The target was a YggU family protein, with this sequence: MYIHVKVVAGAPKESFSPRPSRAGQAKSSDHFEVSVKEKAERNEANNRVLALVASHFKVPVAKVRIVNGHRHPSKLLVVED

The starting design was an 81-residue minibinder: GLILYLVYIEEYDIEFEYTADEGTSLVELARQVVQKIKEEYPELVKSDVLLITESNLEYDEKSETMMISFDGLSIFVRRLN

The predicted pose of the binder on its target:
């Protein structure tokens, strides 16, 4: 299962929410906006994003991978089931 | 043969399918996708000349997905077939 995540690193509060989408463009269950307190340095923000996604889908973190956007706020992830 | 791709433009929540010939290089595929975006959404692609190189691309071999960074757009191209 592929999901798109828009990330705000270094945010004052952590958040995880579905992103609104238009009909025929993308499903809201496939798109999320994520804020993490970790800065974008040394993959700290990425590691927290993986943990939050894994928690949301109730899977081990090892089943969540960033596919594209490793150094970009716009990311494509795969959640293996 | 033909390969079917799902194209997603993160900044605008735009999604469409694109078909390319098997054997099309990643750089050429990226150029074709950006050209298609310019044709369908001319306001999103400001450049008149589409200079796309490997430095514009992030590719994941396992999932056969690509992210194109061009003109402030984050464009995800994922193989469907």
């Amino acid at each position: 299962m592929y999901i798109h995540v828009k990330v705000v690193a270094g945010a004052p509060k952590e958040s995880f929410s579905p992103r609104p989408s238009r009909a025929g463009q993308a499903k809201s269950s496939d798109h999320f906006e994520v804020s993490v307190k970790e800065k974008a340095e040394r993959n700290e923000a990425n590691n927290r994003v993986l943990a939050l996604v894994a928690s949301h889908f109730k899977v081990p973190v090892a089943k969540v991978r960033i596919v594209n956007g490793h150094r970009h706020p716009s990311k494509l992830l795969v959640v293996e089931d | 043969g033909l390969i079917l791709y799902l194209v997603y433009i993160e900044e605008y929540d735009i999604e469409f399918e694109y078909t390319a010939d098997e054997g099309t290089s990643l750089v050429e595929l990226a150029r074709q996708v950006v050209q298609k975006i310019k044709e369908e959404y001319p306001e999103l692609v400001k450049s008149d000349v589409l200079l796309i190189t490997e430095s514009n691309l992030e590719y994941d071999e396992k999932s056969e997905t690509m992210m194109i960074s061009f003109d402030g757009l984050s464009i995800f191209v994922r193989r469907l077939n």

Every structure and binding outcome described here was predicted by computation, and none was measured.

## Candidate 1: Glu58Gln + Lys62Trp + Phe76His

The binder's Glu58 hydrogen-bonded to target Asn68, Gly69 and His70, while Lys62 grazed target Arg65 and Glu80. Binder Phe76 lay against target His4, Asn68, Ser74, Lys75 and Leu76. With these swaps, predicted affinity fell far below that of the starting design, which remained the incumbent. No reliable bound arrangement emerged, and no single swap could be blamed.

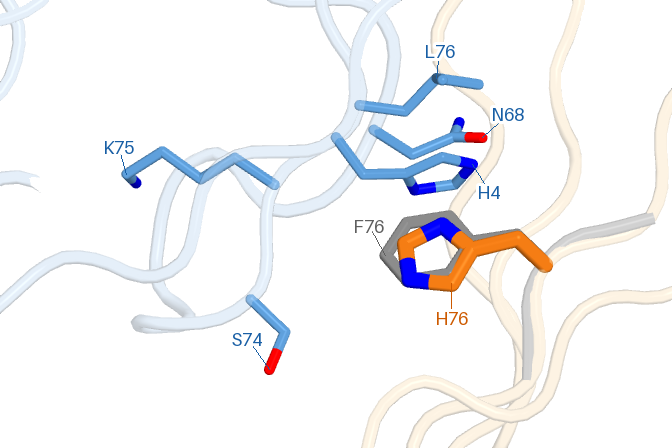
Phe76His laid onto the earlier design's pose, with the old side chain gray, the new one orange, and target His4, Asn68, Ser74, Lys75 and Leu76 blue. Here and below, any dashes link polar atoms that lie close in one sampled model; the text follows the consensus of the predictions, so the two can differ.

## Candidate 2: Asp13Leu + Lys62Met + Phe76Val

Binder Asp13 only brushed target Gln25 and His31, and Lys62 was similarly peripheral, whereas Phe76 packed broadly. Predicted binding was greatly reduced. The binder's placement became uncertain, though losing the aromatic ring was a plausible contributor.

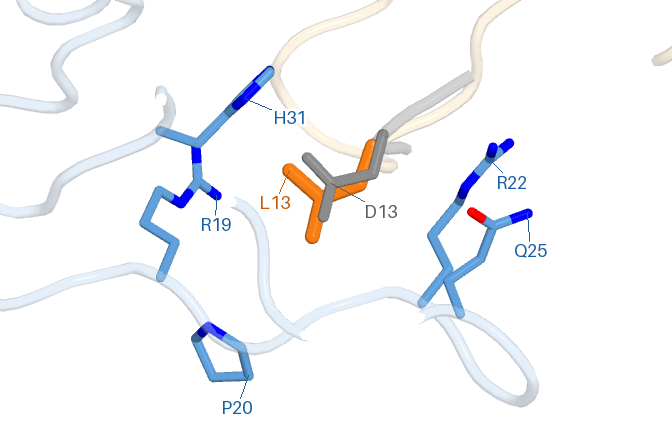
Asp13Leu with target Arg19, Arg22, Gln25 and His31.

## Candidate 3: Tyr8Phe + Glu15Leu + Asp60Pro

Binder Tyr8 touched target His4 and hydrogen-bonded to His31, Glu15 had no consistent partner, and Asp60 formed a salt bridge with target Arg65 while touching Val67. The candidate badly underperformed in silico, with no dependable docking. Removing the tyrosine hydroxyl, losing the bridge or putting proline in a strand could each have hurt.

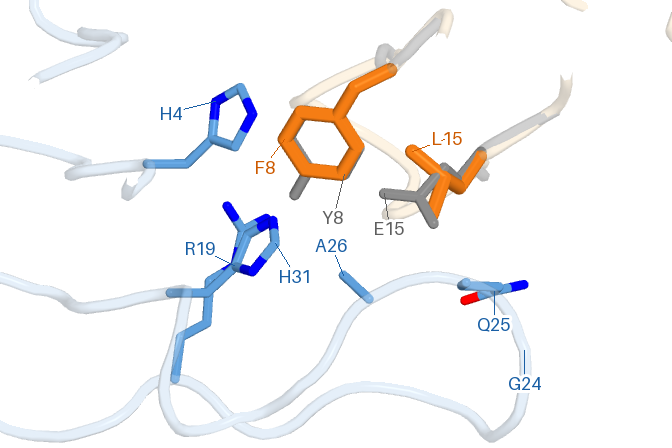
Tyr8Phe + Glu15Leu laid onto the earlier design's pose, with target His4, Arg19, Gln25 and His31.

## Candidate 4: Glu10Asp

From a binder loop, Glu10 formed salt bridges with target Lys6 and Arg19 and hydrogen-bonded to target Ser74. Predicted affinity rose with aspartate, and this candidate became the incumbent. Asp10 kept those bonds, while binder Lys62 settled against target Arg65 and Thr65 now bonded to target Asn68 through the backbone. The shorter acid may have held the same partners with less flexibility to lose.

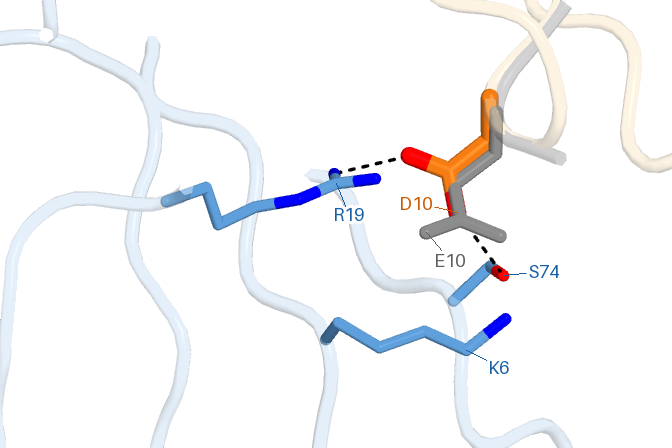
Glu10Asp with target Lys6, Arg19 and Ser74.

## Candidate 5: Tyr8Arg + Asp10Thr + Asp60Asn

Binder Tyr8 rested on target His4 and His31, Asp10 paired with target Lys6 and Arg19, and Asp60 with target Arg65. Predicted affinity was much lower than the incumbent's. The salt bridges at positions 10 and 60 vanished. New ones, from Arg8 to target Asp30 and from binder Glu11 to target Lys6, apparently could not compensate.

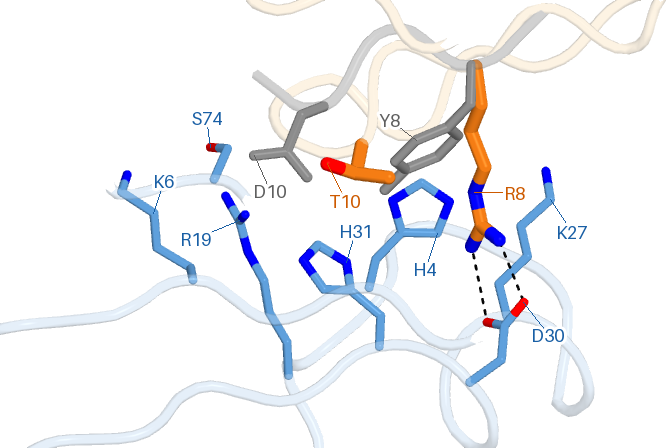
Tyr8Arg + Asp10Thr with target His4, Lys6, Arg19, Asp30 and His31.

## Candidate 6: Glu11Phe

The binder's loop residue Glu11 made only glancing contact with target Lys6 and Ser74. Predicted binding was sharply reduced. Phe11 scarcely reached target Arg19, and neighbouring Asp10 lost its bridge to Lys6. Even a lightly touching acid may therefore have supported the loop's shape or its charge match with this basic patch.

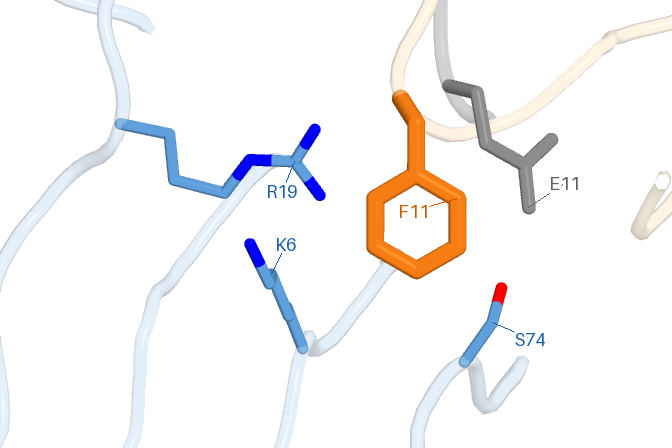
Glu11Phe with target Lys6, Arg19 and Ser74.

## Candidate 7: Met67Ser

Met67, on the binder's fourth strand, leaned on target Asn68 and His72. Serine underperformed in silico. It reached only Asn68, and binder Asp10 lost its bridge to target Lys6. Binder Ser69 replaced binder Ser74 in hydrogen-bonding to His72, and Asp13 paired with target Lys27, but these gains seemingly did not offset the losses.

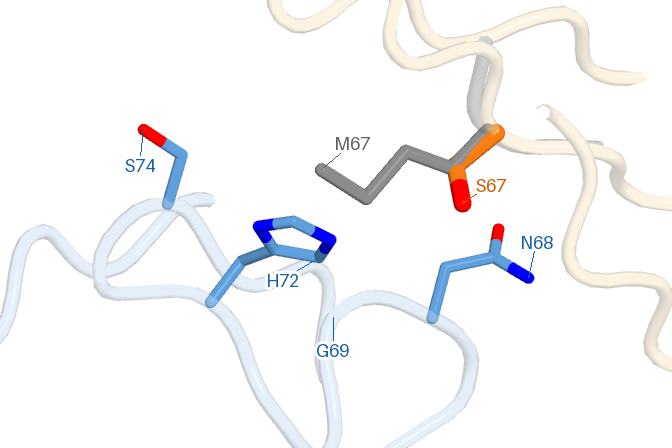
Met67Ser with target Asn68, Gly69, His72 and Ser74.

## Candidate 8: Glu58Leu

Glu58, on the binder's third strand, made a backbone hydrogen bond to target Asn68 and also bonded to His70 and the Gly69 backbone. Predicted affinity fell steeply. The binder could not be placed reliably, perhaps because leucine's side chain cannot hydrogen-bond to that target loop.

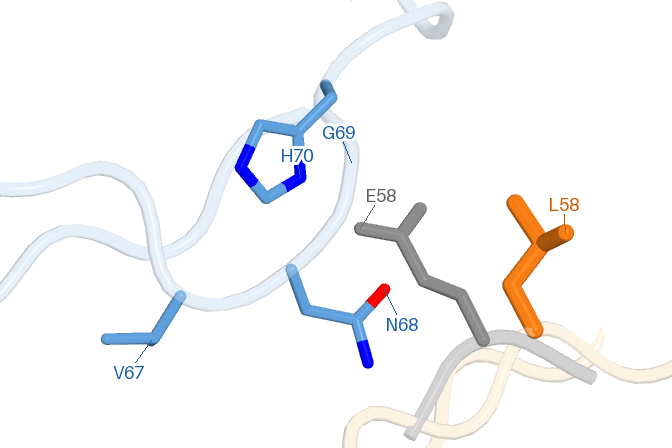
Glu58Leu with target Val67, Asn68, Gly69 and His70.

## Candidate 9: Ser63Ala + Glu64Pro + Thr65Ala

In a binder loop, Ser63 touched target Tyr2 and Glu64 had no lasting contact. Thr65, on the following strand, met target Val67 and Leu76 and made a backbone bond to Asn68. This candidate outperformed the incumbent in silico and replaced it, carrying Glu10Asp along.

Ala65 gave up the packing but kept its backbone bond. New backbone hydrogen bonds joined Ala63 to target Tyr2 and binder Met66 to target Asn68. Binder Met67 also touched target Gly69, and a close approach of like charges between binder Lys62 and target Arg65 disappeared. A stiffer loop and smaller side chains may have let the backbones meet, but no swap was tested alone.

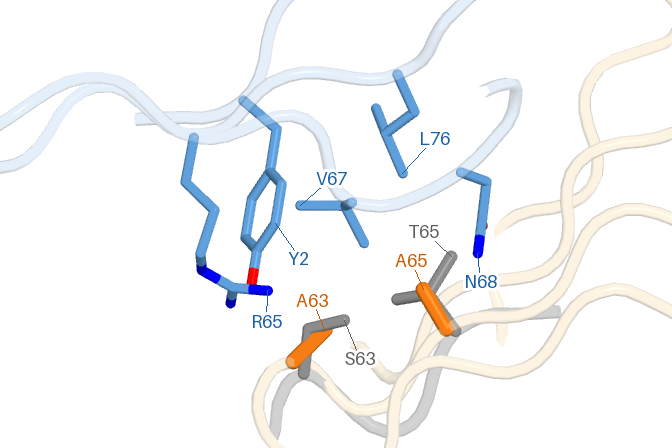
Ser63Ala + Thr65Ala with target Tyr2, Arg65, Val67, Asn68 and Leu76.

## Candidate 10: Glu58Met

In the new incumbent, binder Glu58 kept its earlier contacts and also bonded to the backbone of target His70. Methionine gave far lower predicted affinity and no trustworthy complex. Its length resembles glutamate's, suggesting that reach without hydrogen bonding was insufficient.

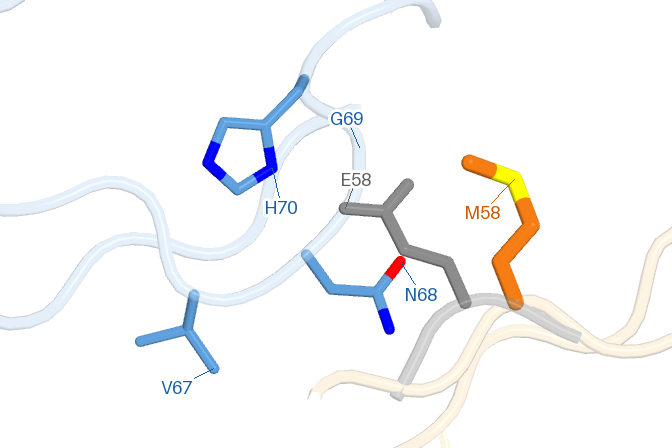
Glu58Met with target Val67, Asn68, Gly69 and His70.

## Candidate 11: Glu58Asp

This swap shortened the binder acid that engaged target Asn68, Gly69 and His70. Predicted binding was reduced, though less than with leucine or methionine. Asp58 held on to Asn68 and Gly69 but lost His70, so the site appeared to need both the carboxylate and glutamate's length.

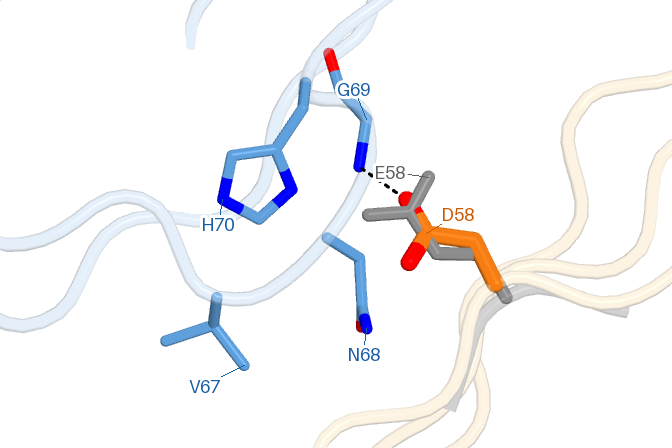
Glu58Asp with target Val67, Asn68, Gly69 and His70.

## Candidate 12: Asp10Glu + Tyr59His + Ala63Ser

Binder Asp10 bridged target Lys6 and Arg19, Tyr59 skimmed target Asn68, and Ala63 bonded to target Tyr2. The combination underperformed heavily in silico. Glu10 lost Lys6, His59 remained marginal, Ser63 traded Tyr2 for target Arg65, and binder Ala65 lost its bond to Asn68. Reversing earlier swaps probably loosened both loops, although their shares could not be separated.

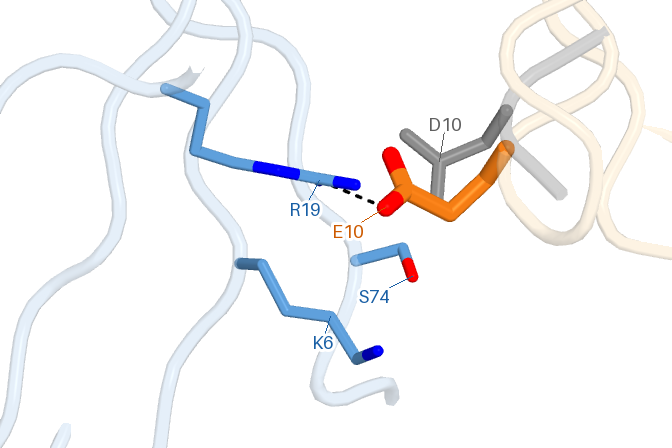
Asp10Glu with target Lys6, Arg19 and Ser74.

## Candidate 13: Tyr8Lys

Tyr8, on the binder's first strand, sat against target His4 and His31, hydrogen-bonding to the latter. Predicted affinity fell. Lys8 touched both histidines but lost the hydrogen bond and brought positive charge near target Arg19. That repulsion may have unsettled binder Asp10, which lost its bridge to target Lys6 and its backbone bond to Arg19.

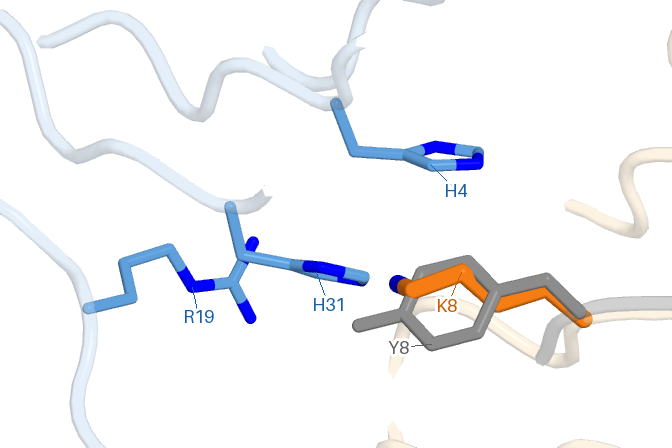
Tyr8Lys with target His4, Arg19 and His31.

## Candidate 14: Tyr8Thr

Here a small, neutral residue replaced the binder ring spanning target His4 and His31. Predicted affinity was lower. Thr8 reached only His4, while binder Asp10 and Ala65 lost their bonds to target Lys6 and Asn68, respectively. Since both lysine and threonine fell short, tyrosine's shape and hydrogen bond probably mattered regardless of charge.

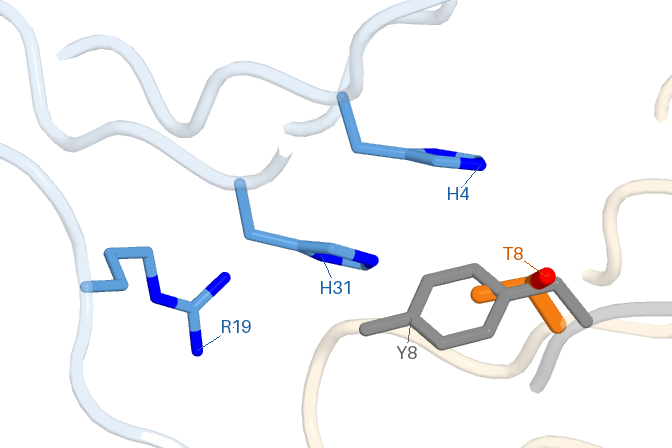
Tyr8Thr with target His4, Arg19 and His31.

## Candidate 15: Phe76Thr

From the binder's fifth strand, Phe76 covered target His4, Asn68, Ser74, Lys75 and Leu76. The swap greatly reduced predicted binding. Thr76 retained only His4, and binder Met66 lost its backbone bond to Asn68. The large ring likely seated the binder across the target's strands.

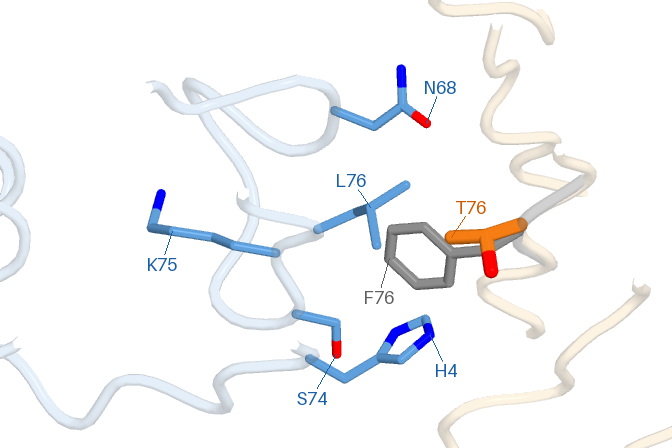
Phe76Thr with target His4, Asn68, Ser74, Lys75 and Leu76.

## Candidate 16: Asp10Gln

A neutral amide replaced the binder acid that engaged target Lys6, Arg19 and Ser74. The candidate underperformed in silico. Gln10 merely rested against Ser74, with the salt bridges and hydrogen bonds gone, consistent with this basic patch preferring a short acid.

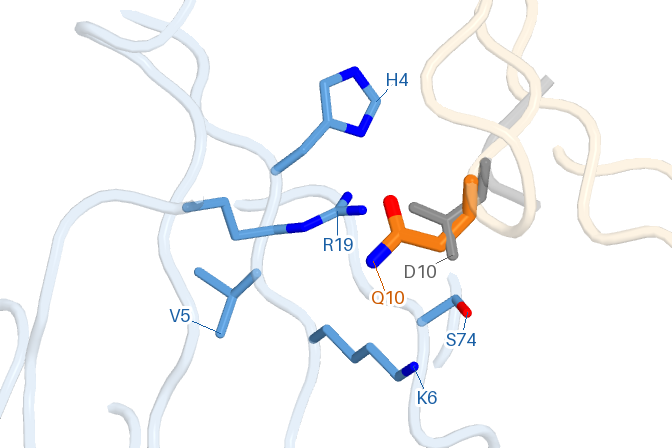
Asp10Gln with target His4, Val5, Lys6, Arg19 and Ser74.

## Candidate 17: Tyr8Asn + Lys62Gln + Ala65Lys

Binder Tyr8 contacted target His4 and His31, Lys62 lay along target Arg65, and Ala65 made a backbone bond to target Asn68. Predicted affinity fell markedly, and the binding arrangement was unresolved. Losing the tyrosine or crowding position 65 might have contributed, but there were no reliable contacts to check.

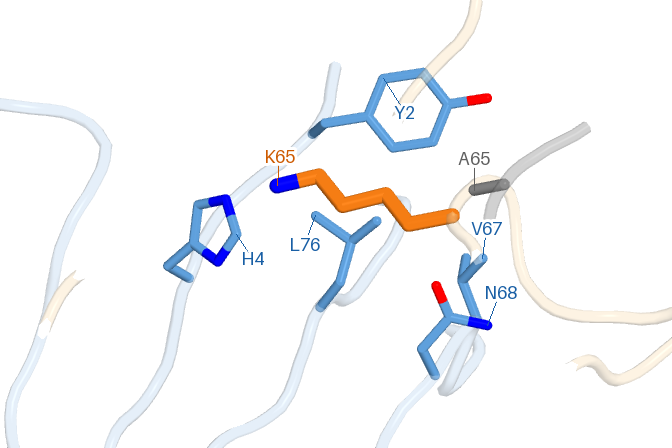
Ala65Lys laid onto the earlier design's pose, with target Tyr2, His4, Val67, Asn68 and Leu76.

## What this target wants from a binder

The best design was candidate 9, carrying Glu10Asp + Ser63Ala + Glu64Pro + Thr65Ala. Its predicted binding was greatly improved over the start, and its interface was modelled with confidence.

Its sequence was: GLILYLVYIDEYDIEFEYTADEGTSLVELARQVVQKIKEEYPELVKSDVLLITESNLEYDEKAPAMMISFDGLSIFVRRLN

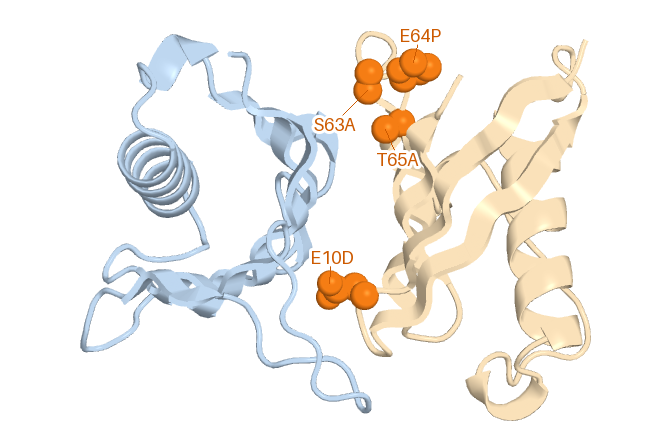
The final complex, with the target pale blue, the binder pale orange and side chains that differ from the start as orange spheres.

The predictions favored aromatic residues on the binder's strands: Phe76 across target His4, Asn68 and Ser74 to Leu76, and Tyr8 against target His4 and His31. They also preferred the long Met67 to serine beside target His72.

Acids did best when their length suited the site. The short Asp10 was favored at target Lys6 and Arg19, with Glu11 kept beside it, and the longer Glu58 at target Gly69 and His70. Binder Asp60 paired with target Arg65, though it was never changed alone. Ala63, Pro64 and Ala65 were favored as a group, accompanied by backbone hydrogen bonds to target Tyr2 and Asn68.

The predictions argued against shrinking the binder's aromatic residues, placing positive charge at position 8, neutralizing position 10, or putting hydrophobic side chains at positions 11 and 58.